# Antibody Fv designs against Telluria group proline iminopeptidase

Target, proline iminopeptidase from the Telluria group (possibly a single domain): MDQGITAPLRFGLSERIIQSLTEVFSRFPEVEEVLVHGSRATGGYKPHSDIDLAVIAPAMTEREFSRLWNMLDDLPILFKLDVVLFEQVTRPALKQNIQDKGVPLYRRADLDQPGPGEPGDPGRTGTVR

Starting Fv, with the heavy and light chains each numbered sequentially: VH: QVQLLESGAVLARPGTSVKISCKASGFTFNNILMHWVKQRPGQGLEWIGGNNPFRNRTMYDPKFQGRVTITADTSTSTVFMELSSLRSEDTAVYYCARRENSAFAYWGQGTLVTVSS VL: DIQMTQSPSSLSASVGDRVTITCKASQDIRNILSWYQQKPEKAPKSLIYYADRLADGVPSRFSGSGSGTDYTLTISSLQPEDFATYYCLQGYDNPWTFGGGTKVEIK

Predicted starting complex, target first:
Amino acid sequence: MDQGITAPLRFGLSERIIQSLTEVFSRFPEVEEVLVHGSRATGGYKPHSDIDLAVIAPAMTEREFSRLWNMLDDLPILFKLDVVLFEQVTRPALKQNIQDKGVPLYRRADLDQPGPGEPGDPGRTGTVR
Amino acid sequence: QVQLLESGAVLARPGTSVKISCKASGFTFNNILMHWVKQRPGQGLEWIGGNNPFRNRTMYDPKFQGRVTITADTSTSTVFMELSSLRSEDTAVYYCARRENSAFAYWGQGTLVTVSS
Amino acid sequence: DIQMTQSPSSLSASVGDRVTITCKASQDIRNILSWYQQKPEKAPKSLIYYADRLADGVPSRFSGSGSGTDYTLTISSLQPEDFATYYCLQGYDNPWTFGGGTKVEIK
């Protein structure tokens, strides 16, 4: 049966799910970066694990963050999202974990930089068929 | 196939209450994000409120404050709207709608509520 | 509350015409706007979400555009089944508010 995925999934999530998430984030200019943390960042996840997200948005108000989370709640996905505004995280262990283990899911286009040795690689879409 | 099936038409007197239902089928539930929309005869659409049972949150338009209660039964995939202290201007079709991508992707067939003395 | 001003309230057009309907929000709604089509005695049908995303099964002659406070629904070549009332909805801030509607009639 030749229906397997030949490219690794980012965070154990389909590209459709990642695109859905990043489309929401791109509509809020206050969002500078979003990190995956928790088990999907470290690779210890199960198929039904939550998606733990840390939003880096120093200029985002609490009201705007609430609107962002409402928009994420509207997504037609099966996963539970756990979303924190990084600048509002007060627990030191959580903040340290996000800083140490967080993996970028989204970065605002004006802040994005090419990775080492990969200027403009078309294959960076991650799909090999 | 996603379907939203609403309860039947209701005739009610002023000052009484009505409770109508919306049963969802044909999609996977990680939550039941169901909202209610009012349309008076010959008029436009008006949002009433909606619920998100995963976050135990219900939102209402202030114009309906104190008269509308929206509840859900996730075991039966059913959302309810109860409207109390009925007035003649409450005569309308009431739609339930499933919220996806910050829009109403699926709609029930509408429930006509008629309030007359 | 965010007021949605939809114009025109009605228009007459012929099959094949390009039809443009506008919605203006009283404040920036960050493209969290959707468009609906409603025929008499029927439930509304979703056309556009996120201002410019076509809903599943909607013909490509429908398109949405705009940003900030100003949004547009365009029907590139009006078909007989497109005679209906059209509504915009902002889903950015509670309460969610619809525009007043635009009735598109056959000329």

All structures were computed, and effects on binding were inferred from those models rather than measured.

## 1. Heavy L33F and heavy N101D

Heavy L33, in CDR-H1, only grazed target D73 and D74, while heavy N101, in CDR-H3, made a backbone-to-backbone hydrogen bond with D74. With both mutated, the design was expected to be a much weaker binder than the starting Fv, and it could not be placed reliably on the target. A new carboxylate beside D74 may have been repelled, but the two mutations could not be separated.

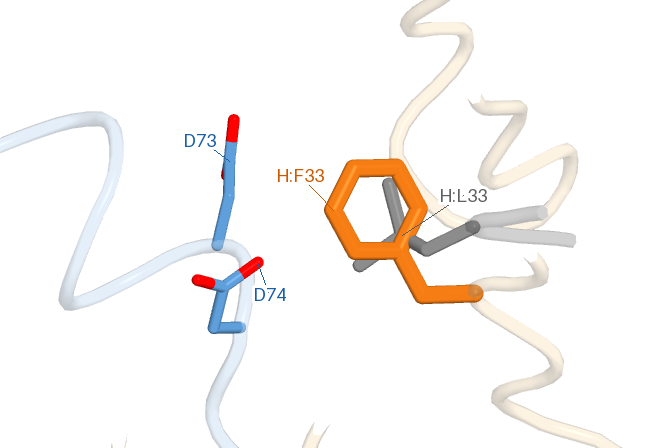
Heavy L33F near target D73 and D74, with the old side chain in gray, the new one in orange and target residues in blue. The close-ups each come from a single predicted structure, whose polar contacts are dashed; the discussion ignores those that don't recur across predictions.

## 2. Heavy F54L and heavy R99S

Heavy F54, in CDR-H2, had no consistent target contact. Heavy R99, in CDR-H3, lay against target D74 and formed a salt bridge with it. The pair was expected to give a stronger binder, and the design became the current lead. L54 also lacked a steady contact, while S99 hydrogen-bonded to D74. A small hydroxyl may fit beside this aspartate more easily than a long arginine, although F54L could have helped indirectly.

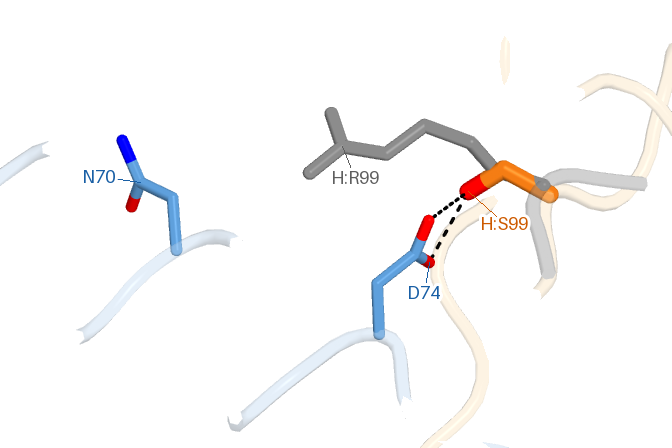
Heavy R99S with target N70 and D74.

## 3. Light D93W

Light D93, in CDR-L3, formed salt bridges with target R63 and R67 and rested against R67. The mutant was expected to bind more weakly than the current lead. W93 still lay on R67 but could not pair with either charge. Light Y92 gained packing on target F28, yet both it and light R30 lost their bonds to E64, and light Y50 left E23. The arginines on this helix appeared to favor an acidic partner.

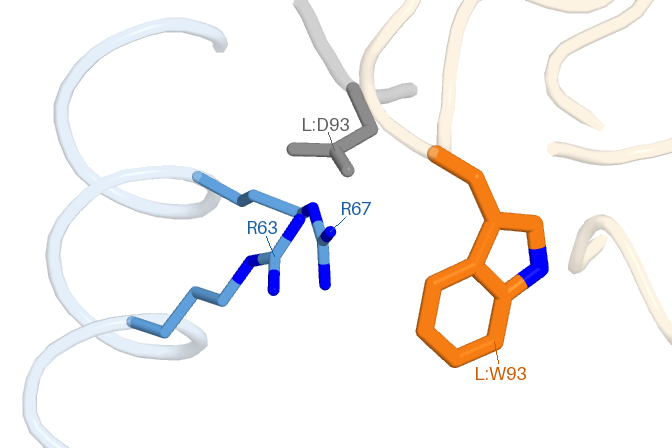
Light D93W with target R63 and R67.

## 4. Heavy R55F

In the current lead, heavy R55 of CDR-H2 packed against target W69 and D73, formed a salt bridge with D73 and hydrogen-bonded to the L81 backbone. Phenylalanine here was expected to make a much weaker binder. Only the packing on D73 survived, probably because a neutral ring could supply neither the charge nor the hydrogen-bond donors of arginine.

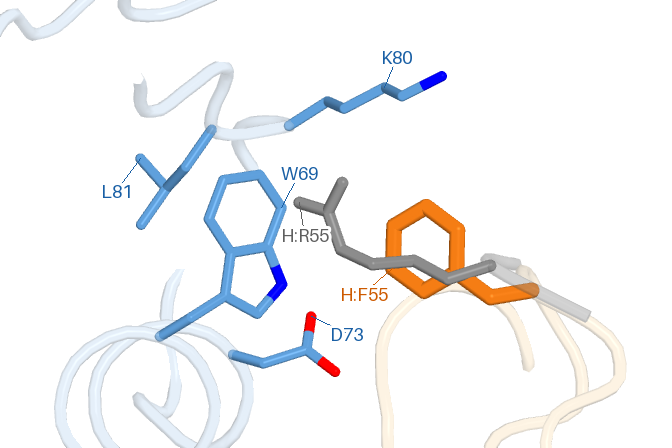
Heavy R55F with target W69, D73, K80 and L81.

## 5. Heavy R55M

Methionine, long and flexible but uncharged, replaced the same arginine that linked target W69, D73 and L81. The prediction was for a weaker binder. M55 held no lasting contact with the target, suggesting that reach alone was not enough without the polar tip.

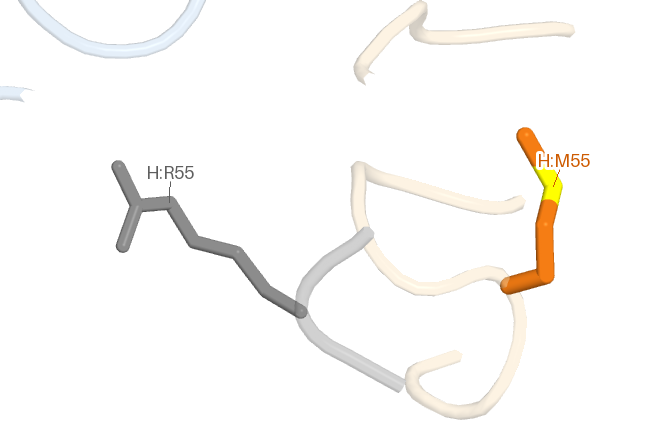
Heavy R55M, with the old binder laid onto the new pose and no target residue near enough to draw.

## 6. Light Y50I

Light Y50, in CDR-L2, lay across target E23, R27 and M71. Predicted binding was essentially unchanged, and the current lead stayed. I50 touched only R27, so the ring's wider coverage seemed to add little.

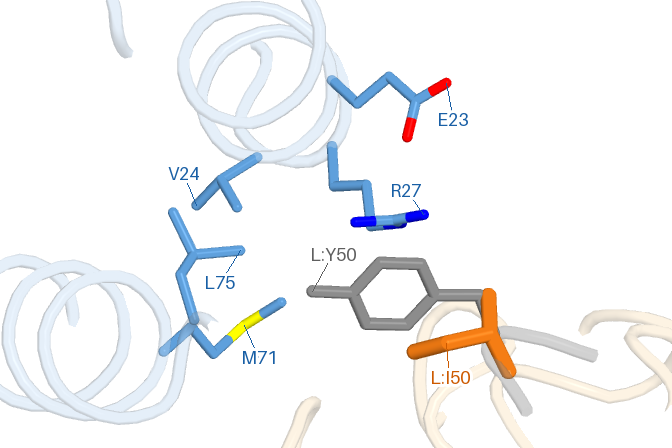
Light Y50I with target E23, V24, R27, M71 and L75.

## 7. Heavy R55D and light R30N

Heavy R55 paired with target D73 and contacted W69 and L81, while light R30, in CDR-L1, formed salt bridges with target E30 and E64. A far weaker binder was expected from the double mutant, and no dependable pose emerged. Both mutations removed a positive charge facing acidic residues, and D55 may also have repelled D73. Their individual shares were unknown.

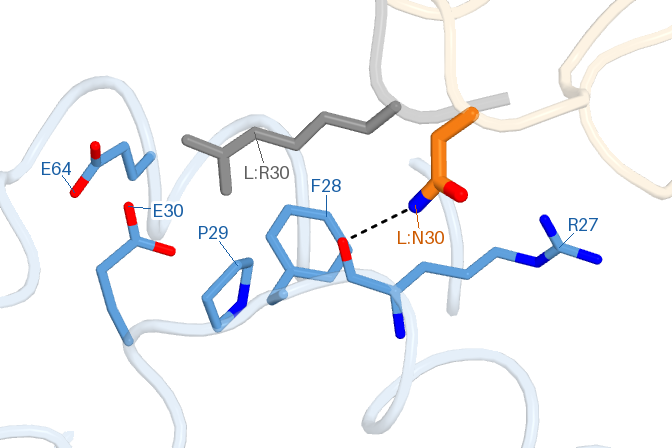
Light R30N with target R27, F28, P29, E30 and E64.

## 8. Heavy R55M and heavy E100Y

This design changed heavy R55, the partner of target W69, D73 and L81, along with heavy E100 in CDR-H3, which rested on target P76. It was expected to be a much weaker binder, and the model did not settle on a pose. R55M alone had cost less, which suggested that the bulky tyrosine added to the damage in this combination.

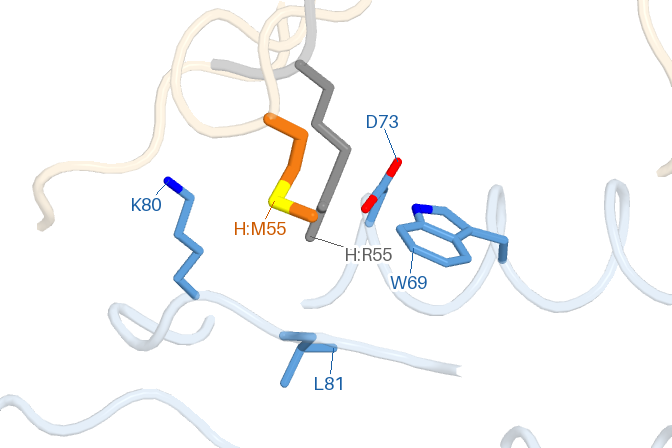
Heavy R55M with target W69, D73, K80 and L81.

## 9. Heavy R55L and heavy S102N

Heavy R55, with its contacts to target W69, D73 and L81, was mutated together with heavy S102, a CDR-H3 residue with a backbone hydrogen bond to target D74. Predicted binding fell sharply. N102 kept that bond and added packing on M71, but L55 had no stable contact. Heavy N52 and R57 also lost their hydrogen bonds to target D73 and N70, respectively. Removing the arginine may have loosened the whole of CDR-H2, though a cost from S102N was not excluded.

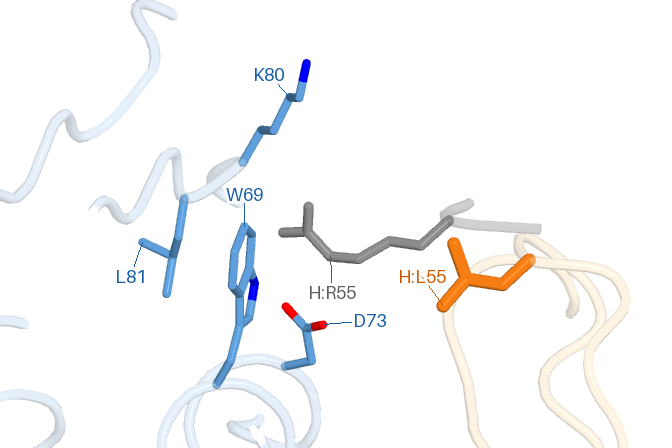
Heavy R55L with target W69, D73, K80 and L81.

## 10. Heavy R57K and light N94E

Heavy R57, in CDR-H2, hydrogen-bonded to target N70 and formed a salt bridge with D73. Light N94, in CDR-L3, only brushed N70. The design was expected to bind about as well as the current lead and was not carried forward. K57 kept the N70 bond without the salt bridge, E94 skimmed target R63 and N70, and heavy R55 stopped packing on D73. The salt bridge from position 57 seemed dispensable, unless the two mutations offset each other.

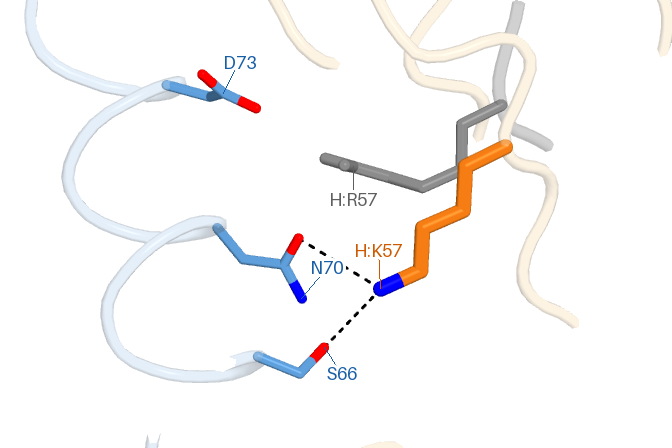
Heavy R57K with target S66, N70 and D73.

## 11. Heavy S102Y

Heavy S102 was linked to target D74 by a backbone hydrogen bond. With tyrosine in its place, the design was expected to be a far weaker binder. No trustworthy pose was found. A large ring probably did not fit where CDR-H3 came this close to the target.

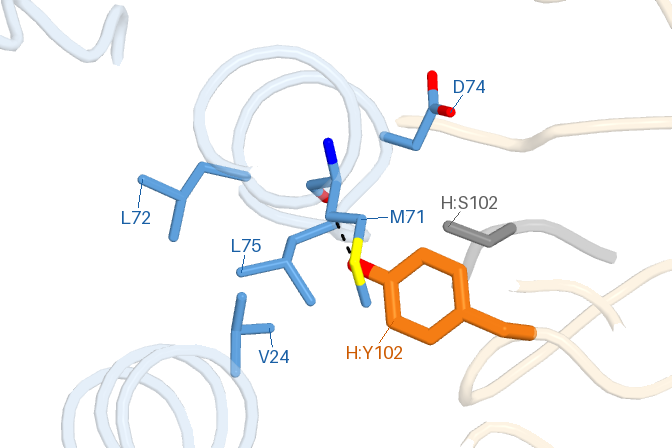
Heavy S102Y with target V24, M71, L72, D74 and L75.

## 12. Heavy E100D and light R30K

Heavy E100 sat against target P76, and light R30 bridged target E30 and E64. Although both mutations preserved charge, a much weaker binder was expected. D100 still packed on P76, but K30 lost the salt bridges and only grazed R27, P29 and E30. Light Y50 also came off target E23. The contacts pointed toward R30K, since lysine lacks arginine's broad guanidinium group for spanning carboxylates, but neither mutation was tested alone.

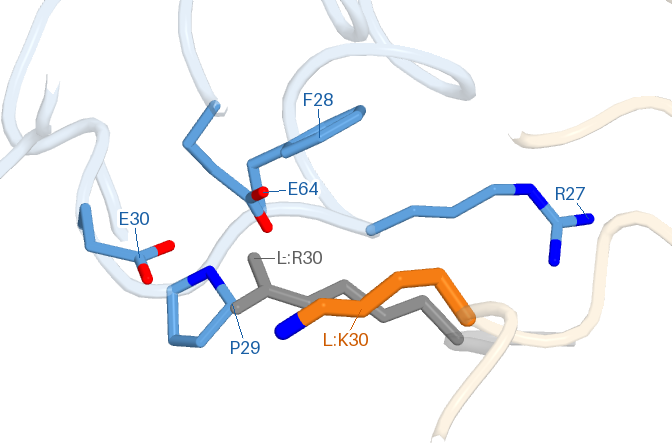
Light R30K with target R27, F28, P29, E30 and E64.

## 13. Heavy L33Y

In the current lead, heavy L33 packed against target D74. The tyrosine mutant was expected to be a stronger binder and took over as the current lead. Y33 lay against target D73 and hydrogen-bonded to it. Heavy R55 gained packing on target K80, despite their like charges, and light Y92 reached F28. Meanwhile, heavy N52 lost its bond to D73, and light Y50 left M71.

A ring carrying a hydrogen-bond donor probably suited this acidic patch better than leucine. The phenylalanine in design 1 lacked that hydroxyl, but it had come with N101D and so was not a clean comparison.

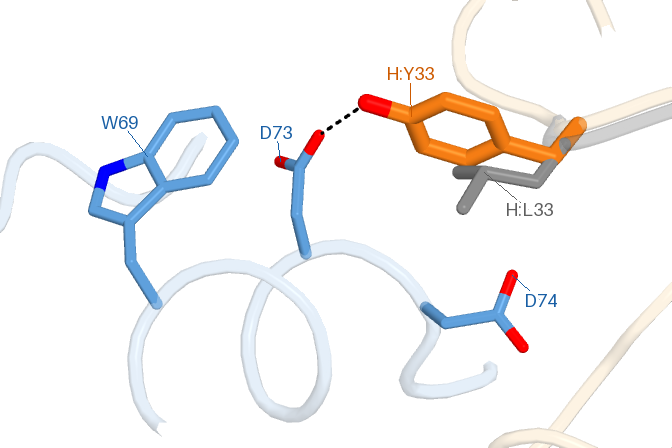
Heavy L33Y with target W69, D73 and D74.

## 14. Heavy Y33L and light W96R

Heavy Y33, which packed on and hydrogen-bonded to target D73, went back to leucine. Light W96, in CDR-L3, had made only glancing contact with target D74. The result was expected to be a much weaker binder than the current lead.

L33 packed on D73 without the hydrogen bond, and R96 formed a salt bridge with D74. Heavy R57 regained its salt bridge to D73, heavy S99 packed on D74 and light Y50 returned to M71. However, heavy S102 lost its backbone bond to D74, and heavy R55 left K80. Undoing L33Y probably explained part of the drop, and R96 may have disturbed CDR-H3 around D74.

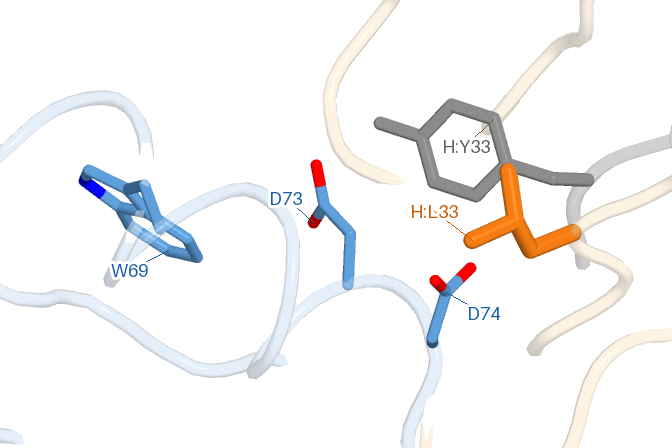
Heavy Y33L with target W69, D73 and D74.

## 15. Heavy R57Y

By this point, heavy R57 contacted the target through a hydrogen bond to N70. Tyrosine there was expected to give a weaker binder. Y57 scarcely reached N70. As lysine had kept this bond in design 10, the position seemed to prefer a long, flexible, basic donor.

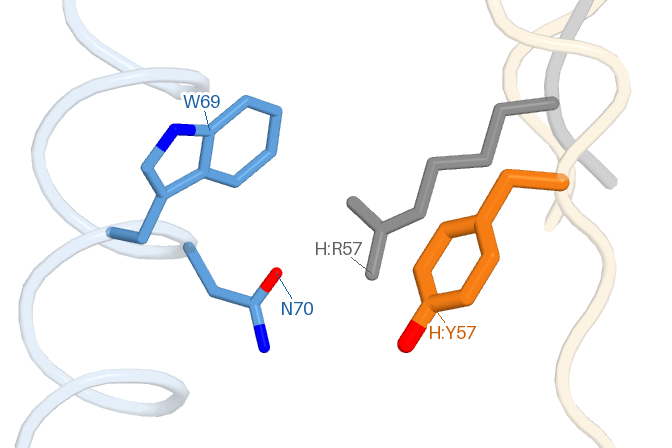
Heavy R57Y with target W69 and N70.

## 16. Heavy R55M and heavy E100Y

The mutations of design 8 were applied to the lead carrying heavy Y33. Here heavy R55 packed on target W69, D73 and K80 and bonded to D73 and the L81 backbone, while heavy E100 lay on P76. The design was again expected to be a far weaker binder, with no reliable pose. Y33 apparently could not make up for the combined change.

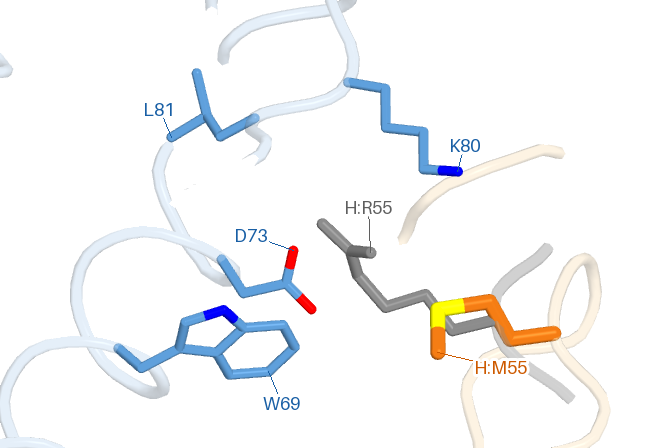
Heavy R55M with target W69, D73, K80 and L81, shown with the variant laid onto the earlier design's pose.

## Final design and target preferences

Design 13 was the best overall, carrying heavy L33Y, F54L and R99S with an unchanged light chain. It was expected to be a much stronger binder than the starting Fv, with moderate confidence in its modelled interface.

Final Fv: VH: QVQLLESGAVLARPGTSVKISCKASGFTFNNIYMHWVKQRPGQGLEWIGGNNPLRNRTMYDPKFQGRVTITADTSTSTVFMELSSLRSEDTAVYYCARSENSAFAYWGQGTLVTVSS VL: DIQMTQSPSSLSASVGDRVTITCKASQDIRNILSWYQQKPEKAPKSLIYYADRLADGVPSRFSGSGSGTDYTLTISSLQPEDFATYYCLQGYDNPWTFGGGTKVEIK

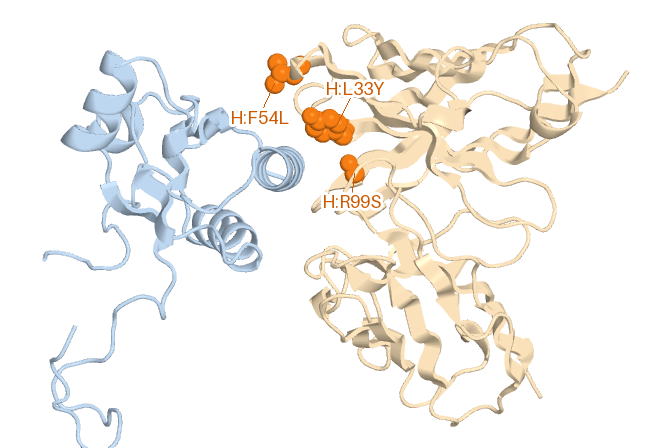
The final complex, with the target in pale blue, the binder in pale orange and side chains that differ from the start as orange spheres.

The predictions favored a heavy chain built around target D73 and D74. At D73, they preferred tyrosine at heavy 33 and arginine at heavy 55, which also reached W69, K80 and the L81 backbone. At D74, they favored serine at heavy 99, an inference from a paired mutation, along with the backbone bonds of heavy N101 and S102. Target N70 was best met by a flexible donor such as arginine or lysine at heavy 57.

On the light chain, the models favored matched charges: aspartate at 93 for target R63 and R67, and probably arginine at 30 for E30 and E64. Light Y92 also bonded to E64 and R67 but was never varied, and light 50 tolerated isoleucine.

The predictions argued against replacing heavy R55 and against large rings at heavy 57, heavy 102 or light 93. Less certainly, because they came in pairs with other mutations, they disfavored tyrosine at heavy 100, aspartate at heavy 101 and arginine at light 96.